Engineer: What surface of the target does the binder cover? These are the sequences.

The target, a CBS domain-containing protein from Comamonadaceae: MNLASLCRREIISVSAQASVHKAAELMRVHHVGALALTDPEDPTRVVGVVTDRDLVVNLLAQGRSPAEHAVGAFSSVHLIRVPGTSGVYEGVQAMHQHGVRRVFVTEPGGRLMGLLSVDDLLISIADELSGLSEALRIGIDMESTRTSPMFTPGELPGGMYLAQHEP

The starting binder: SSSLSYEEQFDALYDYLLRKVLRKREKVKKRYGPSALSFSEEDVRAIVRAITFAVLNDDPDDDFTEKVEALQEALKQ

Predicted starting complex, target first:
Amino acid sequence: MNLASLCRREIISVSAQASVHKAAELMRVHHVGALALTDPEDPTRVVGVVTDRDLVVNLLAQGRSPAEHAVGAFSSVHLIRVPGTSGVYEGVQAMHQHGVRRVFVTEPGGRLMGLLSVDDLLISIADELSGLSEALRIGIDMESTRTSPMFTPGELPGGMYLAQHEP
Amino acid sequence: SSSLSYEEQFDALYDYLLRKVLRKREKVKKRYGPSALSFSEEDVRAIVRAITFAVLNDDPDDDFTEKVEALQEALKQ
């Protein structure tokens, strides 16, 4: 399976020269914490990424005025690109090697194809397993096979667990 | 529990998650056949490794926590 088939193609983007207000509004309206930043001269060319954390840390916490800066001034420095022909392993290795949770998936020539995050990979595995169970439940009574979770918070050595989950 | 090195914490969490995911995938494969699984075992191992890294190395993301809980729910069946 390659990254072209897995990546999120609906990327919310904005010109690197756009206002911080426009960027924040796009984040709010589309319920995203990150935007792809595009070249003002070529909207298909990704030149950076900006997150809501970037705006908090580099704008608000430093007392800068949103009106005085284009959003590109607050771009994250780690723009990692991976070809859409790459496999999942290569995509994950790029995330791990560069300490990032997301990579941009590109076509030949560097045009943006989509975004791949560790969150999206987690959802994709969950959907794979849940979608088949859901379809079977509609056709047969899977409620009779429902059991306590196989995962229990705190089962890991040293008390570590993946997430807090109420039974 | 507080004495584990980072590497030991990583290996413990990775092994825990991987074991649960692979067990669920075997049930799905046995019941619906191998073509019911879109991800290879190699891909699953890579994804679980990335999830383990994200859990141990970043601030909790409400969105990420919710998505982890969705995986846990899927693995209950």
């Amino acid at each position: 399976m390659n990254l072209a088939s897995l990546c999120r193609r609906e990327i919310i983007s904005v010109s690197a020269q756009a206002s911080v207000h426009k960027a924040a509004e796009l984040m709010r309206v589309h319920h995203v914490g990150a935007l792809a930043l595009t070249d003002p001269e070529d909207p298909t060319r990704v030149v950076g990424v900006v997150t809501d954390r970037d705006l908090v840390v580099n704008l608000l916490a430093q007392g800068r005025s949103p009106a005085e800066h284009a959003v590109g001034a607050f771009s994250s420095v780690h723009l990692i690109r991976v070809p859409g022909t790459s496999g999942v392993y290569e995509g994950v290795q790029a995330m791990h090697q560069h300490g990032v949770r997301r990579v941009f998936v590109t076509e030949p020539g560097g045009r943006l194809m989509g975004l791949l995050s560790v969150d999206d990979l987690l959802i994709s595995i969950a959907d794979e397993l849940s979608g088949l169970s859901e379809a079977l439940r509609i056709g047969i009574d899977m409620e009779s096979t429902r059991t306590s979770p196989m995962f229990t918070p705190g089962e890991l050595p040293g008390g570590m667990y993946l997430a807090q989950h109420e039974p | 529990s507080s004495s584990l090195s980072y590497e030991e914490q990583f290996d413990a969490l990775y092994d825990y998650l991987l074991r649960k995911v692979l067990r669920k995938r075997e049930k799905v494969k046995k019941r619906y056949g191998p073509s019911a699984l879109s991800f290879s075992e190699e891909d699953v191992r890579a994804i679980v490794r990335a999830i383990t890294f994200a859990v141990l190395n970043d601030d909790p993301d409400d969105d990420f926590t919710e998505k982890v809980e969705a995986l846990q729910e899927a693995l209950k069946q």

Analyst: It covers a largely hydrophobic, helical surface including the target's V88, V92, L121, L122 and I125, bordered by charged R101, D119 and E128. The binder has three helices. The second lies across that patch, with the first and third alongside. Every structure and binding effect here comes from computation, and none is measured.

Engineer: Weaker or stronger: the binder with R49S?

Analyst: Stronger, by prediction, so it becomes the working design. R49, on helix 2, has no consistent contact with the target, and serine only grazes the target's H96. The binder resettles, bringing its A46 against V88 and its A50 against V118, while its F64 leaves D119. Removing a long, charged side chain may let the helix seat better.

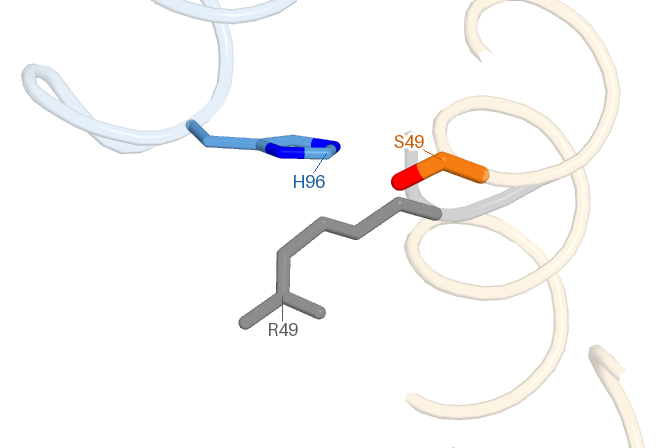
R49S beside the target's H96, with the old side chain gray, the new one orange and target residues blue. The close-ups each come from a single predicted structure, whose polar contacts are dashed; the text follows the consensus of the predictions, so the two can differ.

Engineer: What happens to binding if we go with A50P?

Analyst: Predicted binding gets much weaker. A50 sits within helix 2 against the target's V92 and V118, and with proline there is no reliable bound arrangement. Proline lacks the backbone NH that a helix needs for hydrogen bonding, so it probably distorts this one.

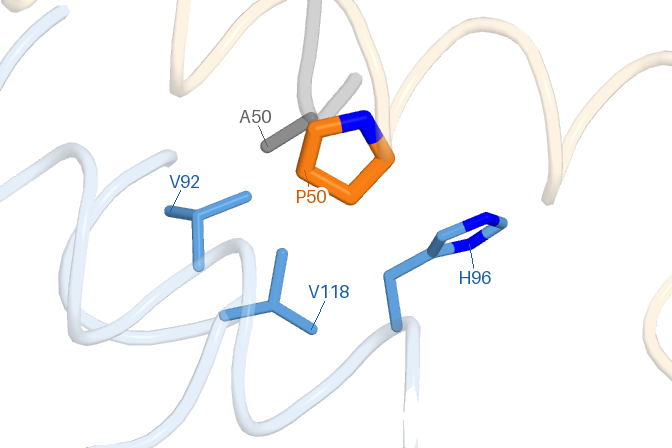
A50P with the target's V92, H96 and V118.

Engineer: Does V28D/V44I disrupt the binder's association with the target?

Analyst: Yes, association is predicted to suffer. V28, on helix 1, rests against the target's L132, whereas aspartate only brushes E128, another acid. Position 44, on helix 2, meets the target's I125 with either side chain. The binder shifts, and its K67 loses D119 and I123, and its A74 loses S130. Trading a hydrophobic contact for a like charge is a plausible cause, but the mutations aren't tested separately.

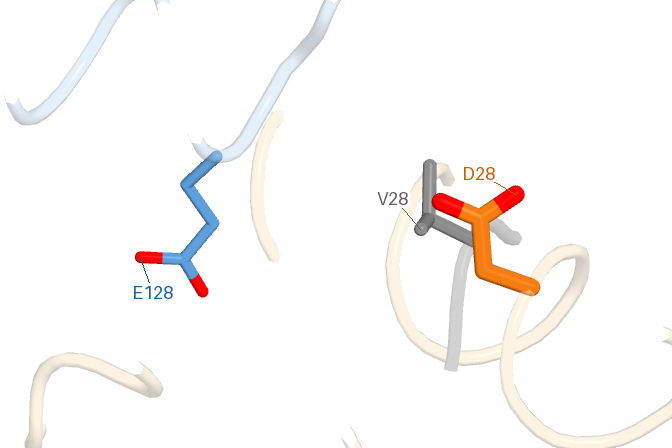
V28D near the target's E128, with the old binder overlaid on the new pose.

Engineer: Is the Y32E variant worth pursuing for binding?

Analyst: No, it's expected to bind worse. Y32, on helix 1, lies against the target's L136, and glutamate finds no lasting partner. The shifted binder gains some contacts, including a salt bridge from its D62 to R101, but loses the backbone hydrogen bond from its S38 to E128 and the packing of its V44 on I125. The aromatic ring may help hold this edge in place.

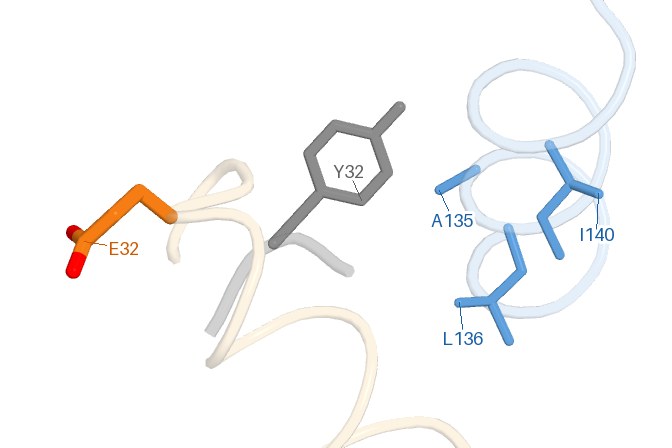
Y32E with the target's A135, L136 and I140.

Engineer: What's the likely effect of I51L?

Analyst: Likely a large loss in binding. I51, on helix 2, packs against the target's L122, and the leucine mutant has no dependable docking position. The side chains are equally large and both hydrophobic, so I suspect shape matters: isoleucine branches closer to the backbone.

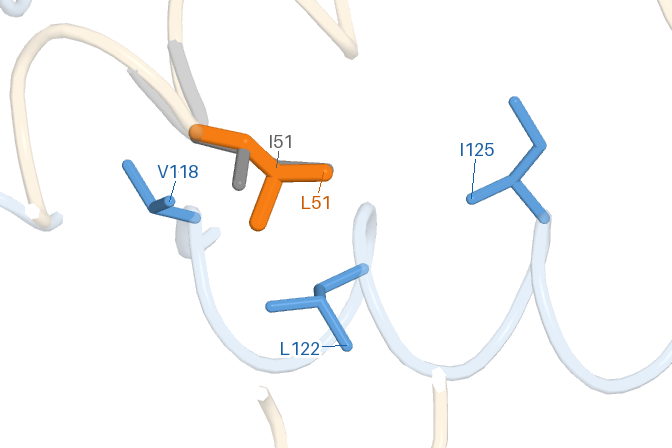
I51L near the target's V118, L122 and I125, with the mutant overlaid on the earlier design's pose.

Engineer: Weaker or stronger: the binder with I51Y?

Analyst: Weaker in the prediction, though less severely than with leucine. Tyrosine keeps the target's L122 and reaches D119, but the binder moves. Its I47 gains L122, while its R25 salt bridge and F39 backbone hydrogen bond to E128 both go, as does its A46 contact with V88. Together, these mutants suggest that isoleucine's particular shape suits the site.

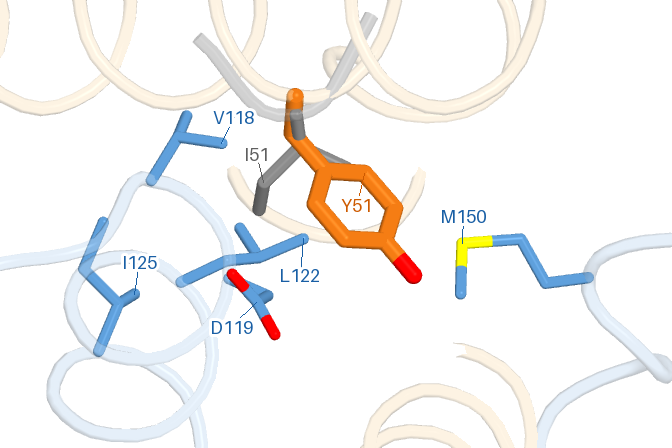
I51Y with the target's V118, D119, L122, I125 and M150.

Engineer: What happens to binding if we go with D43L?

Analyst: It falls sharply in the model. D43, early in helix 2, sits against the target's V88. Leucine might seem a natural partner for valine, yet no convincing complex emerges. The contacts don't explain that, although aspartate often stabilizes the start of a helix and may do so here.

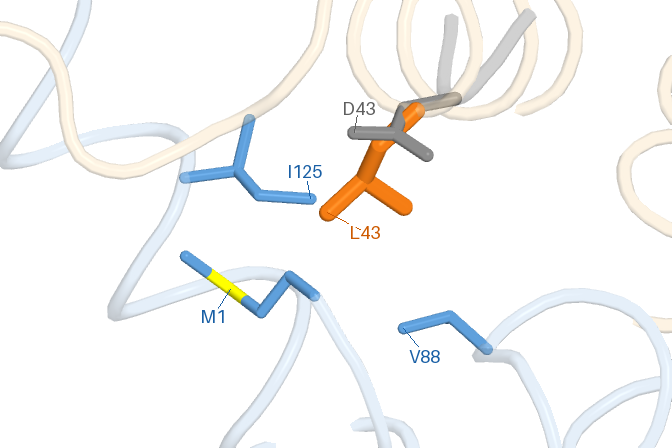
D43L with the target's M1, V88 and I125.

Engineer: Does K27Y/D43V/T65W disrupt the association?

Analyst: Yes, the predicted disruption is severe. K27 on helix 1 and T65 on helix 3 have no regular target partners, while D43 has V88. The mutant can't be placed on the target with confidence. Another hydrophobic replacement for D43 fits the leucine result, but either new aromatic could also be responsible.

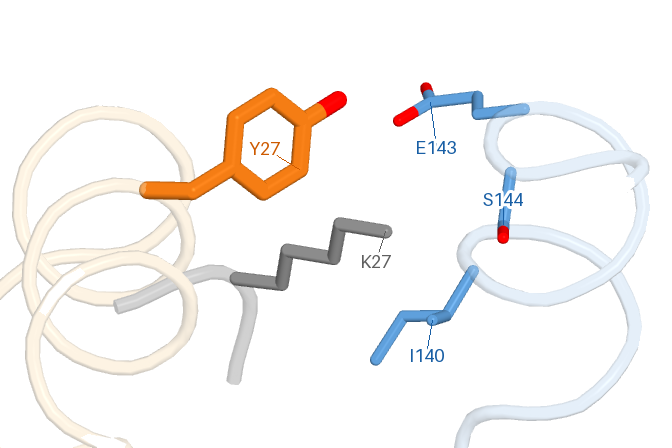
K27Y near the target's I140, E143 and S144, with the mutant overlaid on the earlier design's pose.

Engineer: Is the R31K/E66R variant worth pursuing for binding?

Analyst: Yes, it's predicted to bind better, and it becomes the working design, with R49S retained. R31, on helix 1, only skims the target's L136 and G139, and lysine makes no persistent contact. Neither does position 66, on helix 3, before or after. The binder adjusts so that its V28 meets L129. A more positive binder may suit this acid-rich target, but direct contacts don't explain the gain or assign it to either mutation.

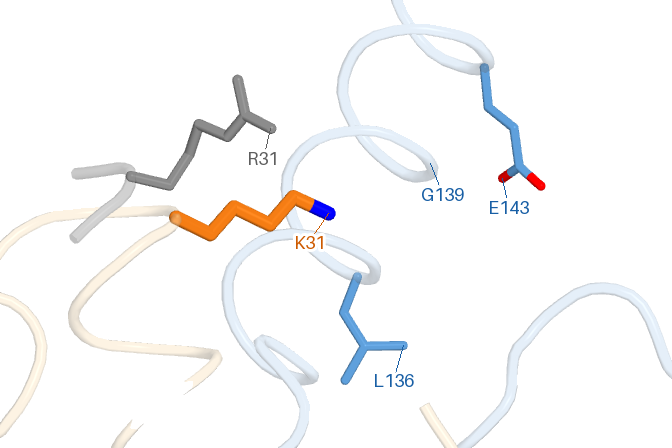
R31K with the target's L136, G139 and E143.

Engineer: What's the likely effect of F39Y/E69R?

Analyst: Likely a substantial loss in binding. F39, in the loop before helix 2, nestles among the target's M1, L6, S124, I125 and E128. Tyrosine keeps most of that packing and the backbone hydrogen bond to E128, and adds a hydrogen bond to S124. On helix 3, the unengaged E69 becomes an arginine touching the target's P153 and E155, and the pose moves. The added contacts don't explain the loss. A hydroxyl may be costly in that largely hydrophobic pocket, but this pair can't establish it.

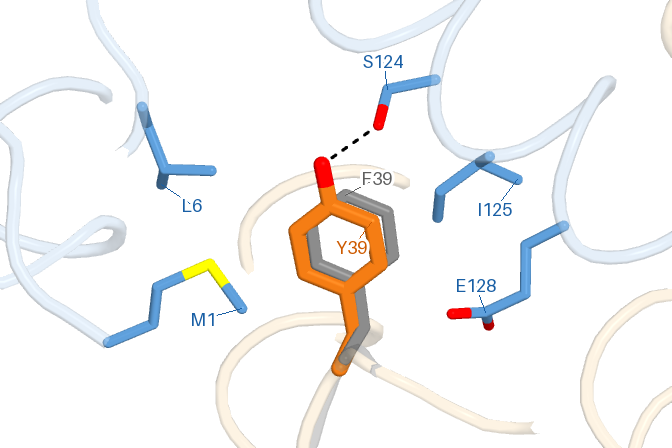
F39Y among the target's M1, L6, S124, I125 and E128, with the old binder overlaid on the new pose.

Engineer: Weaker or stronger: the binder with A54V/E69R/E73R?

Analyst: Stronger, as computed, and all three mutations join the working design. A54, on helix 2, hardly reaches the target's V118, while valine packs against both V118 and R101, plausibly filling spare room. Positions 69 and 73, on helix 3, hold no stable contact either way, though their charge reversals could contribute from a distance. E69R is evidently tolerable here, which casts more suspicion on F39Y in the previous mutant.

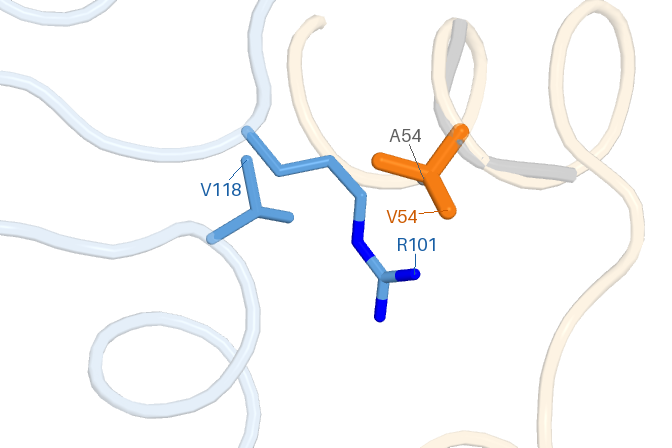
A54V with the target's R101 and V118.

Engineer: What happens to binding if we go with F53D?

Analyst: It's predicted to get far weaker. F53, on helix 2, lies against the target's H96. Aspartate still touches H96, but offers a small, charged group in place of a broad ring. The binder shifts, and although its D62 pairs with R101, its K67 loses D119 and I123, and its A74 loses L129. The ring may help set the binder's orientation.

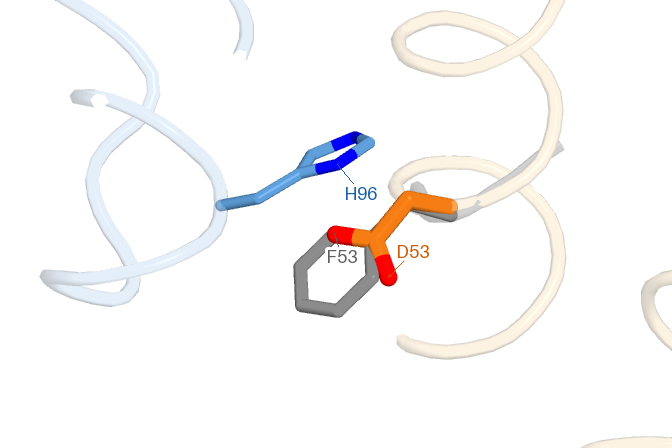
F53D beside the target's H96, with the old binder overlaid on the new pose.

Engineer: Does A36R/A50L disrupt the association?

Analyst: No, predicted association is about the same, and the working design stays as it is. In the loop, A36 just brushes the target's E128, whereas arginine packs against it and hydrogen-bonds to the D127 backbone. Leucine at 50 keeps V92 and V118 and adds M95 and H96. As the binder moves, its Y16 gains P157 and its D62 and F64 gain R101, but its K67 loses D119, L122 and I123. These changes may cancel. Position 50 can apparently take more bulk, consistent with proline's problem being the backbone.

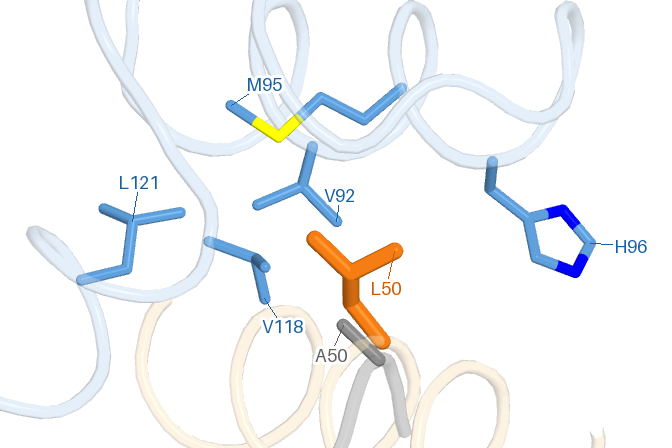
A50L among the target's V92, M95, H96, V118 and L121, with the old binder overlaid on the new pose.

Engineer: Is the I47M/V54A variant worth pursuing for binding?

Analyst: No, the model has it binding worse. On helix 2, methionine touches the same target residues as I47, namely V88, L121 and I125, while alanine at 54 keeps V118 but gives up R101. In the altered pose, the binder's V21 gains I125, but its F39 and V44 lose it, and its A50 leaves V118. The result fits a useful role for V54, though methionine's flexibility could also loosen the packing.

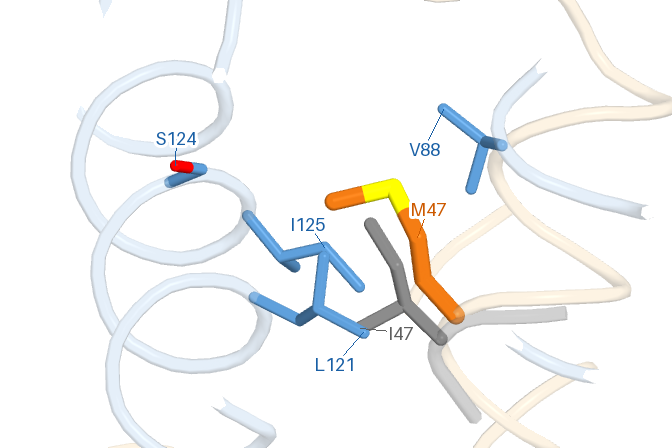
I47M with the target's V88, L121, S124 and I125, with the old binder overlaid on the new pose.

Engineer: What's the likely effect of T65L/A74L?

Analyst: Likely a gain in binding, so both enter the working design. Both are on helix 3. Position 65 has no sustained target contact before or after. Leucine at 74 meets the target's A126, L129 and S130, as alanine does, and may cover them more fully. The binder shifts, and its K67 no longer packs against D119. Leucine also favors a helix more than threonine does, so either mutation could be helping.

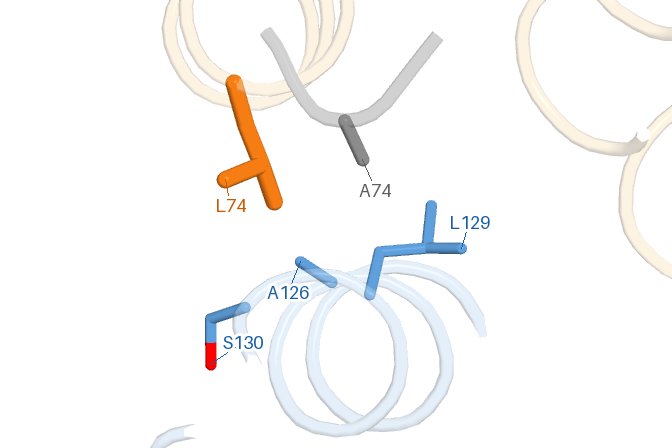
A74L with the target's A126, L129 and S130.

Engineer: Which design comes out best overall?

Analyst: The one carrying R31K/R49S/A54V/T65L/E66R/E69R/E73R/A74L, which is predicted to bind far better than the starting binder and has a confidently modelled interface.

Its sequence is: SSSLSYEEQFDALYDYLLRKVLRKREKVKKKYGPSALSFSEEDVRAIVSAITFVVLNDDPDDDFLRKVRALQRLLKQ

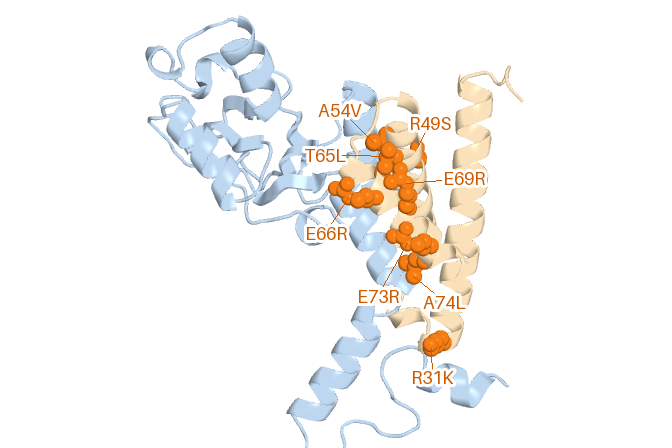
The whole final complex, with the target pale blue, the binder pale orange and side chains that differ from the start as orange spheres.

Engineer: So what does this target want from a binder?

Analyst: The predictions favor a closely fitted hydrophobic face on helix 2: I47 against the target's V88, L121 and I125, I51 against L122, and V54 against V118 and R101. They also favor serine over arginine at 49, aspartate at 43, an aromatic at 53, and alanine or possibly leucine at 50.

Around that core, they favor the binder's F39 in the pocket by M1 and L6, hydrophobic V28 and aromatic Y32 on helix 1, and F64, L71 and L74 along the target's helix from V118 to S130. Salt bridges from the binder's R25 to E128 and K67 to D119, plus backbone hydrogen bonds from the loop to E128, secure the edges. Arginines in place of helix 3 glutamates accompany predicted gains, though always alongside other mutations.

The predictions argue against proline at 50, leucine or tyrosine at 51, hydrophobic replacements at 43 and acids at 32 or 53. Less certainly, they disfavor aspartate at 28, tyrosine at 39 and methionine at 47. They favor side chains that preserve the fit of the whole interface over those that merely add contacts.